Side-chain requirements for a minibinder against Campylobacter beta-lactamase

This site on a Campylobacter beta-lactamase asked a binder to solve two chemical problems at once. Its helices and a short loop presented aromatic and aliphatic groups interspersed with acidic and basic side chains. A partner had to cover the nonpolar surface while leaving the neighbouring charges either paired or exposed to water.

Target sequence: MKKILVLATALFALNAMANENLDKANELYAKKNFNEAYLAFNKACGEGEKKACTMNAIMLFNGDGVAKDRAQAEKIFTKMCDENEGMACEKLGEMTAYGLIKDKDDNEAKSEEKAKALFKKACDNGYKPACDFVTK

Starting sequence of the 63-residue helical minibinder: MSDEEKRKAAEREALELAQKTATQGGLTEAEMREIRLKIADLVSQYGFDSKVKAEIFELLRQN

The two are predicted to dock like this:
């Protein structure tokens, strides 16, 4: 009983630290302090905050404070979506829908179907903005 | 221009491009692809409102 309580308290504190680091990184990003934001997201990502990993990929995709690298961004989005990080699934859905990524065997209809499935996965995994793609 | 004004202008441009694919006949496959890529760059660069992105997606599906 006492050991279980101590473990639960420790896990709660680690989650609180990860959320604080993500909030700080988001604040830096909003102020366009991109170099510091990228480092802060990277720290939060290494501490297990998957949303921070996705934010690093967004910064690579745009070239925000780092050299633009859309291929590396796609790899990170894919990994994070596979790990049920909803924002990453929505980003993959957008890239698929707009023709930035496409399996060579897919026609337009199949790519559209894949994009819709990714938006649904994003919505189902708590990324509420993606639900706007699913309801109509 | 402020960041919000730039985003709103980019949203208008992307919606106009998407509407063009939905309503204008005679576009080649290459022209359609170019329009879609331009929309993707605008959406990515300016961080669009999700309702606007969903509207763009629906317009693109109607081509």
């Amino acid at each position: 009983m006492k050991k279980i309580l101590v473990l639960a308290t420790a896990l709660f504190a680690l989650n609180a630290m990860a959320n604080e680091n993500l909030d700080k990184a988001n604040e830096l990003y909003a102020k366009k302090n991109f170099n510091e934001a990228y480092l802060a997201f990277n720290k939060a990502c290494g501490e297990g905050e998957k949303k921070a990993c996705t934010m690093n990929a967004i910064m690579l995709f745009n070239g925000d404070g780092v050299a633009k690298d859309r291929a590396q961004a796609e790899k990170i989005f894919t990994k994070m979506c596979d790990e049920n990080e909803g924002m990453a699934c929505e980003k993959l859905g957008e890239m698929t829908a707009y023709g930035l990524i496409k399996d060579k065997d897919d026609n337009e209809a199949k790519s559209e179907e894949k994009a819709k499935a990714l938006f649904k996965k994003a919505c189902d995994n708590g990324y509420k903005p993606a639900c706007d793609f699913v309801t109509k | 221009m402020s960041d919000e004004e730039k985003r709103k202008a980019a949203e208008r441009e992307a919606l106009e491009l998407a509407q063009k694919t939905a309503t204008q006949g005679g576009l080649t496959e290459a022209e359609m692809r170019e329009i879609r890529l331009k929309i993707a760059d605008l959406v990515s660069q300016y961080g669009f409102d999700s309702k606007v992105k969903a509207e763009i997606f629906e317009l693109l599906r109607q081509n």

All structures and outcomes described here were computed from models of the interface, and none was measured. The starting binder faced the target mainly with its second and third helices. Each design was built on, and compared with, the best one up to that point, called the template.

With D3Q in the first helix and L37H in the second, the binder was predicted to bind more tightly than the starting template. Binder Asp3 had formed a salt bridge with target Lys32, which glutamine only grazed. Binder Leu37 had rested against target Leu100; histidine kept that contact and added a hydrogen bond to the backbone of target Gly99. Binder Lys53 also settled against target Glu94. The new hydrogen bond was a plausible source of the gain, although the substitutions were not tested separately. Both were carried forward.

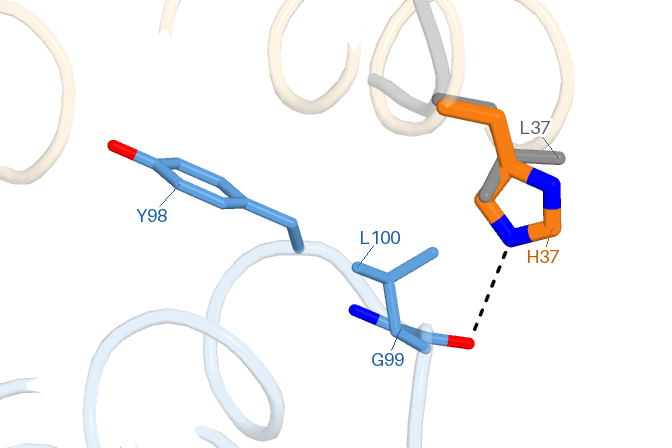
L37H beside target Tyr98, Gly99 and Leu100, with the old side chain in gray, the new one in orange and target residues in blue. Only one of the repeated predictions is pictured each time, with dashes for its possible hydrogen bonds; the text goes by what most predictions agree on, which may be fewer bonds.

Introducing R61I into the third helix lowered the predicted affinity. Binder Arg61 had lain against target Glu112, close to the like charge of target Lys116. The isoleucine design could not be placed reliably on the target, so its contacts were unknown. A short, branched hydrocarbon probably suited this charged patch less well than a long, flexible cation. The template was unchanged.

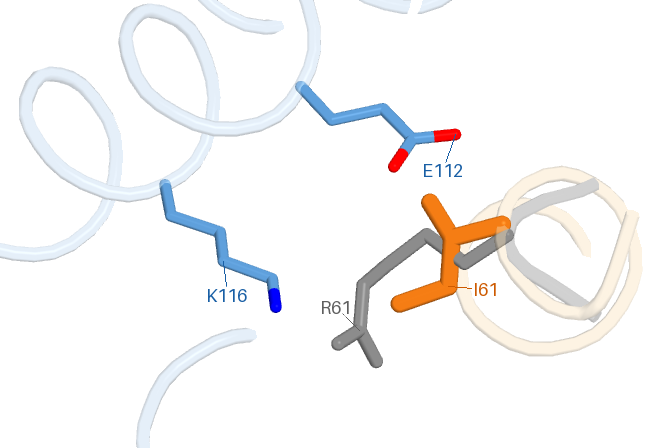
R61I with target Glu112 and Lys116.

Under K53R, also in the third helix, the modelled interaction was disfavoured. Binder Lys53 had formed salt bridges with target Glu90 and Glu94 and leaned on target Phe133, with target Lys91 nearby. Arginine preserved the charge but yielded no dependable model of the complex. Its broad guanidinium group may have fitted poorly where the compact ammonium group had reached both carboxylates. Lysine stayed.

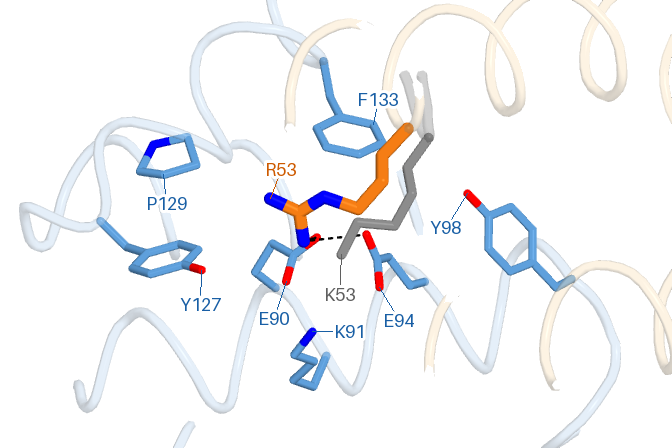
K53R among target residues including Glu90, Lys91, Glu94 and Phe133.

Against the target, the R61K form performed better than the template in the predictions. Like arginine, binder Lys61 lay against target Glu112 and near target Lys116, so the contacts did not explain the gain. Together with the isoleucine result, it suggested that a flexible, positively charged side chain suited this position. R61K joined the template.

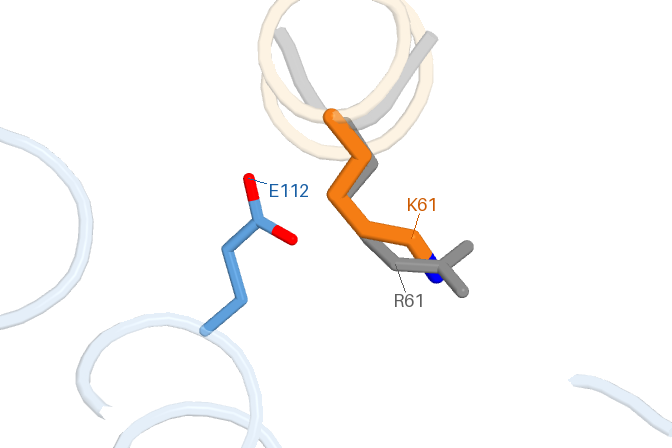
R61K next to target Glu112.

Predicted binding after M32K, in the second helix, improved. Neither methionine nor lysine at binder position 32 made a persistent contact with the target, leaving no direct explanation. Lysine is generally comfortable on an exposed helix, and it made the binder's net charge more positive, but a role for either property was conjecture. The substitution was kept.

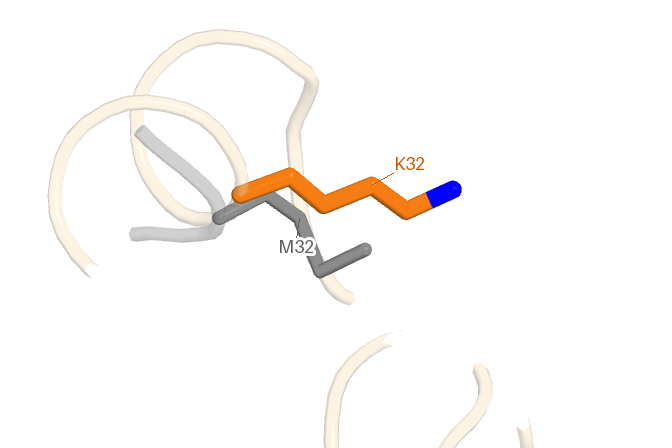
M32K on the binder, with no target residue close enough to be drawn.

With V43I, in the second helix, the binder was expected to bind more loosely than the template. Both side chains touched target Tyr98, but with isoleucine present, binder Ile39 lost its contact with that ring and binder Ser44 no longer rested on target Phe61. The extra carbon may have pushed apart surfaces that already fitted closely. Valine was retained.

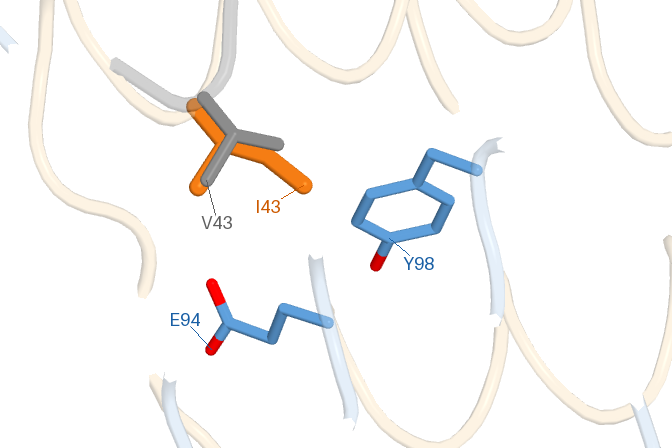
V43I with target Glu94 and Tyr98.

Introducing S50L into the third helix sharply lowered the computed affinity. Binder Ser50 had sat against target Pro129 and hydrogen-bonded to target Asp132. No trustworthy bound arrangement emerged for the leucine design. Leucine is bulkier and has no hydroxyl to offer a carboxylate, so crowding, loss of the hydrogen bond or both could have been responsible. The template kept serine.

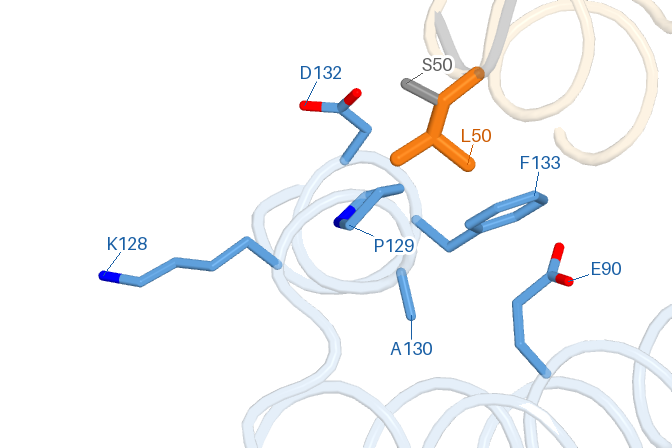
S50L laid onto the earlier design's pose, near target Pro129, Asp132 and Phe133.

Under E29R and R36K together, both in the second helix, the modelled interaction was favoured. Binder position 29 only brushed target Glu108 before and after. Binder Arg36 in the template lay against target Tyr98 and formed a salt bridge with Glu108, and lysine did the same. Reversing a negative charge near that glutamate may have helped, but the unchanged contacts gave no grounds for crediting either substitution. Both entered the template.

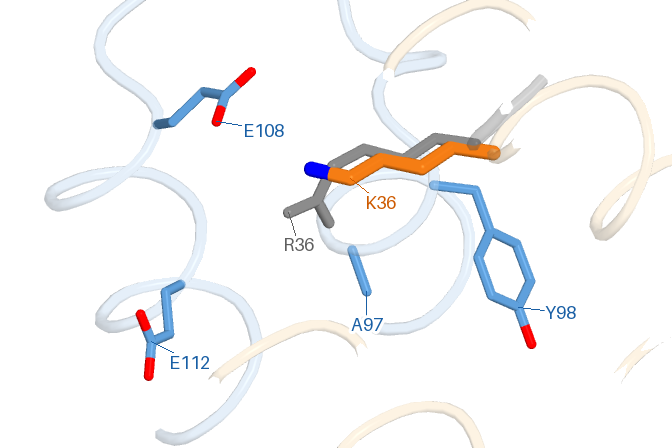
R36K with target Ala97, Tyr98, Glu108 and Glu112.

The form carrying K53E and L60Y in the third helix was predicted to perform far worse than the template. Binder Lys53 had paired with target Glu90 and Glu94, and binder Leu60 had covered part of target Tyr98. The new complex was too uncertain to interpret. Placing a carboxylate beside those glutamates was probably repulsive, though the larger tyrosine at position 60 could also have interfered. Neither substitution was kept.

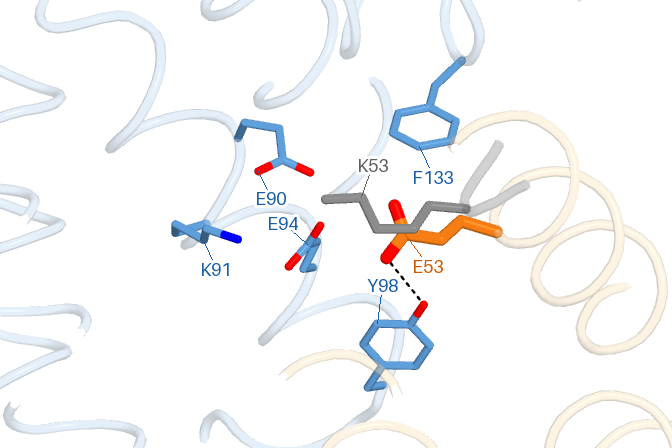
K53E among target Glu90, Lys91, Glu94, Tyr98 and Phe133.

Computed binding after D41W and S44I, both in the second helix, deteriorated greatly. Binder Asp41 had made a salt bridge with target Arg70, whereas tryptophan merely lay against it. Binder Ile44 kept serine's contact with target Phe61 but lost the hydrogen bond to target Asn62. Packing shifted elsewhere too, with binder Ile56 meeting target Tyr98 as binder Ile39 left it. Nonpolar bulk apparently did not replace the polar pairings, although the cost could not be divided between the substitutions. The template stood.

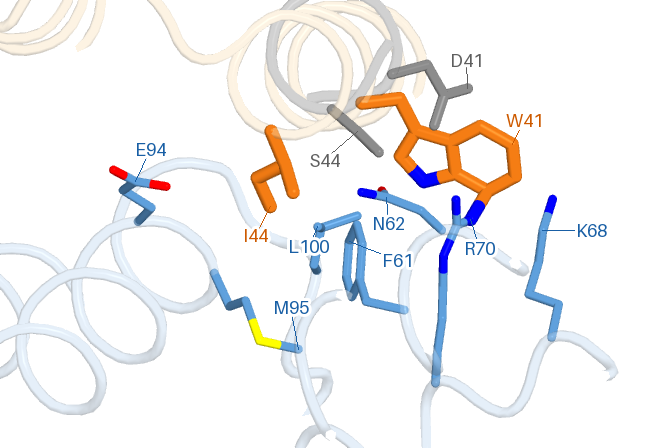
D41W and S44I with target residues including Phe61, Asn62 and Arg70.

With R29Y and K36L, the binder was predicted to bind much more loosely. Binder Arg29 had only skimmed target Glu108, while binder Lys36 had paired with that glutamate and lain along target Tyr98. The position of the new design on the target was unresolved. Leucine could supply hydrocarbon but no charge, making the missing salt bridge a reasonable suspect, though tyrosine may have contributed. Both substitutions were dropped.

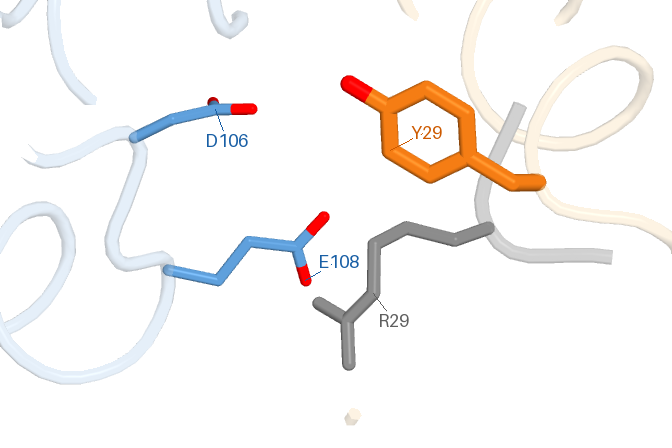
R29Y laid onto the earlier design's pose, with target Asp106 and Glu108.

Introducing H37Q and S44D greatly reduced the expected affinity. Binder Gln37 lost histidine's hydrogen bond to the target Gly99 backbone and only grazed target Arg70 and Leu100. Binder Asp44 still touched target Phe61, but gave up the bond to target Asn62 and brought a negative charge near target Glu94. Binder Ile39 and Val43 also lost their packing against target Tyr98, as did binder Ala40 against Leu100, suggesting that the second helix sat less snugly. The template was unchanged.

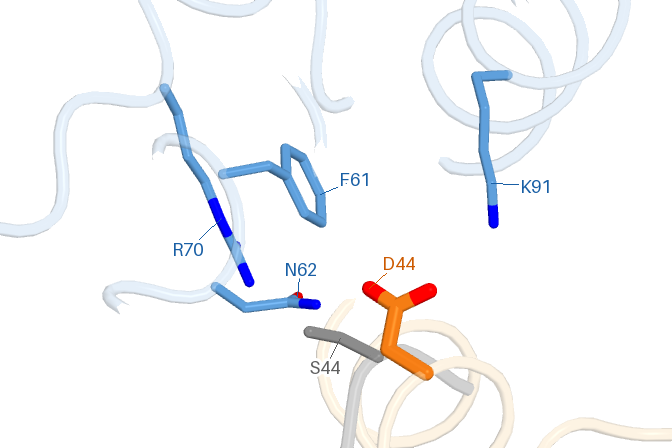
S44D with target Phe61, Asn62, Arg70 and Lys91.

Under H37Q alone, the modelled interaction was disfavoured. The bond to target Gly99 again disappeared, and little contact with target Leu100 remained. Glutamine can form hydrogen bonds too, so the shape of the histidine ring probably mattered in addition to its polarity. The loss was smaller than in the preceding design, implying that S44D had added a cost there. Histidine was retained.

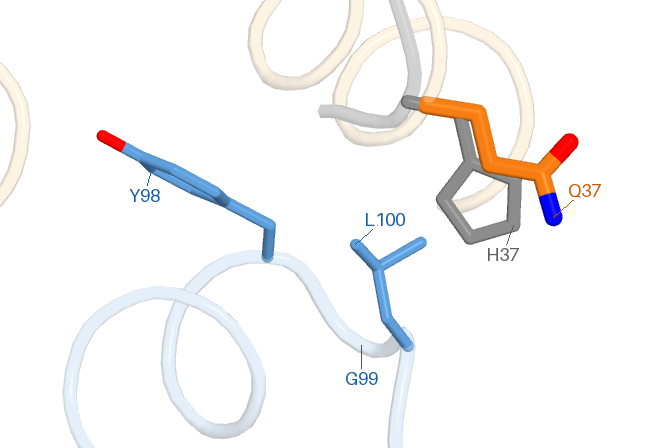
H37Q beside target Tyr98, Gly99 and Leu100.

The F57I form, altered in the third helix, performed far worse than the template in the predictions. Binder Phe57 had spanned a pocket formed by target Ala97, Ala115, Lys116, Phe119 and Phe133. Isoleucine stayed in that pocket and touched target Tyr98, but no longer reached Ala115 or Lys116. Binder Ala40 and Val43 also lost their respective contacts with target Leu100 and Tyr98. The ring's reach and flat face seemed to help seat both helices, and phenylalanine stayed.

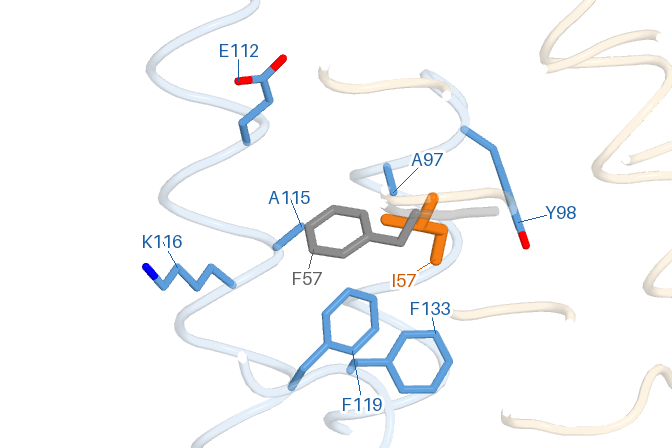
F57I among target residues including Ala97, Ala115, Lys116, Phe119 and Phe133.

Predicted binding after V43A deteriorated severely. Alanine scarcely reached target Tyr98, and binder Ala40 lost its contact with target Leu100. Binder Phe57 exchanged target Ala115 and Lys116 for target Glu94 and Tyr98. Since isoleucine had also fared worse, position 43 appeared to have a narrow size preference, with too little bulk costing more than a little excess. The template kept valine.

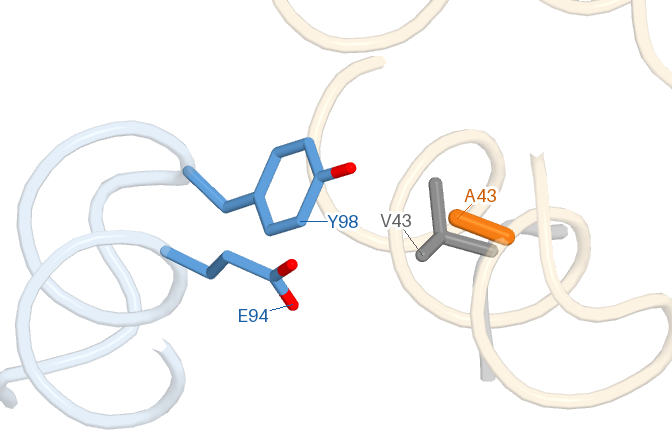
V43A with target Glu94 and Tyr98.

With I39S, in the second helix, the binder was expected to hold the target far more loosely. Serine still touched target Tyr98, as isoleucine had, but binder Val43 lost its packing against that ring and binder Ala40 against target Leu100. A small polar side chain probably covered the aromatic surface poorly and gave its neighbours less support. Isoleucine was retained.

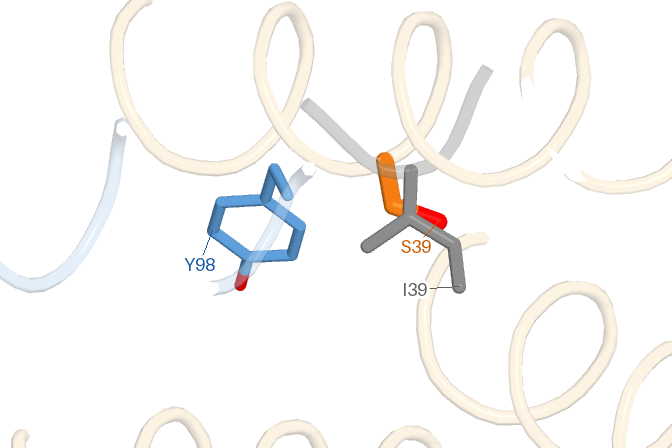
I39S next to target Tyr98.

Introducing K51R into the third helix left the predicted affinity about the same. Binder Lys51 had rested against target Asp132, which arginine touched only lightly. That close contact seemed to matter little, at least while the positive charge was preserved. The template remained as it was.

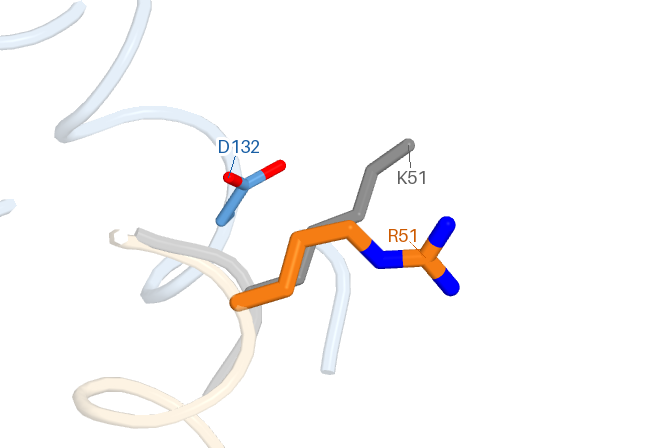
K51R next to target Asp132.

Under R29V and K61R, the modelled interaction was essentially unaffected. Binder Val29 gave up arginine's marginal contact with target Glu108. Binder Arg61 lay against target Glu112, as lysine had, but was no longer close to target Lys116. Because R61K had helped earlier, either valine offset its reversal or the preference for lysine depended on the surrounding sequence. Neither substitution was carried forward.

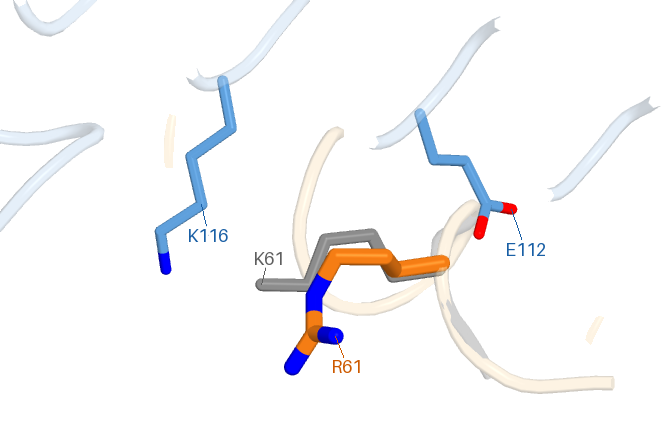
K61R with target Glu112 and Lys116.

The best design overall was the template completed by E29R and R36K, which also carried D3Q, M32K, L37H and R61K. It was predicted to bind far better than the starting design, and its interface was modelled with confidence.

Its sequence: MSQEEKRKAAEREALELAQKTATQGGLTRAEKREIKHKIADLVSQYGFDSKVKAEIFELLKQN

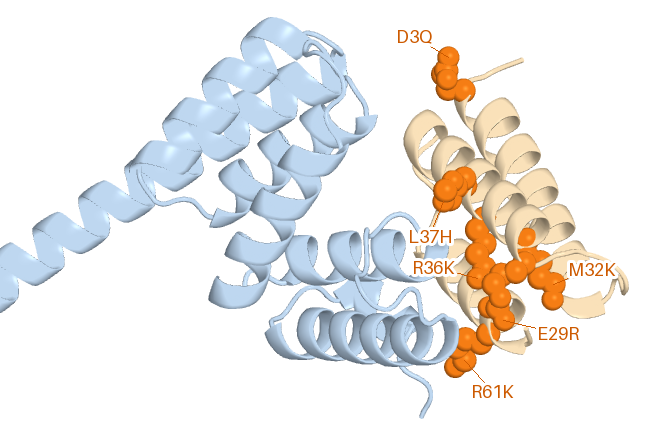
The whole final complex, with the target in pale blue, the binder in pale orange and side chains that differ from the start as orange spheres.

The predictions favoured a closely fitted nonpolar centre. Binder Ile39, Ala40, Val43 and Leu60 gathered around target Tyr98, with a sizeable hydrophobic residue preferred at 39 and valine's volume at 43. An aromatic ring at binder position 57 filled the pocket by target Phe119 and Phe133, while binder Ala54 lay against Phe133. Histidine at binder position 37 suited the target's Gly99 and Leu100 loop, where it could both pack and hydrogen-bond.

Around that centre, the predictions favoured matched polar partners: binder Lys53 for target Glu90 and Glu94, a basic residue at binder position 36 for target Glu108, and binder Asp41 for target Arg70. Small hydroxyl side chains at binder positions 44 and 50 served target Asn62 and Asp132, and a long cation at 61 suited target Glu112. The evidence for binder positions 36, 41, 44 and 60 came only from paired substitutions and was less certain. Lysine at 32 helped without a steady contact, while 29 and 51 appeared to allow some variation. The changes to avoid, on these predictions, were shrinking binder Ile39 or Phe57, resizing Val43, exchanging His37 for glutamine, replacing polar partners with hydrophobic bulk, bringing acids near target Glu90 and Glu94, and treating arginine as equivalent to lysine at binder position 53.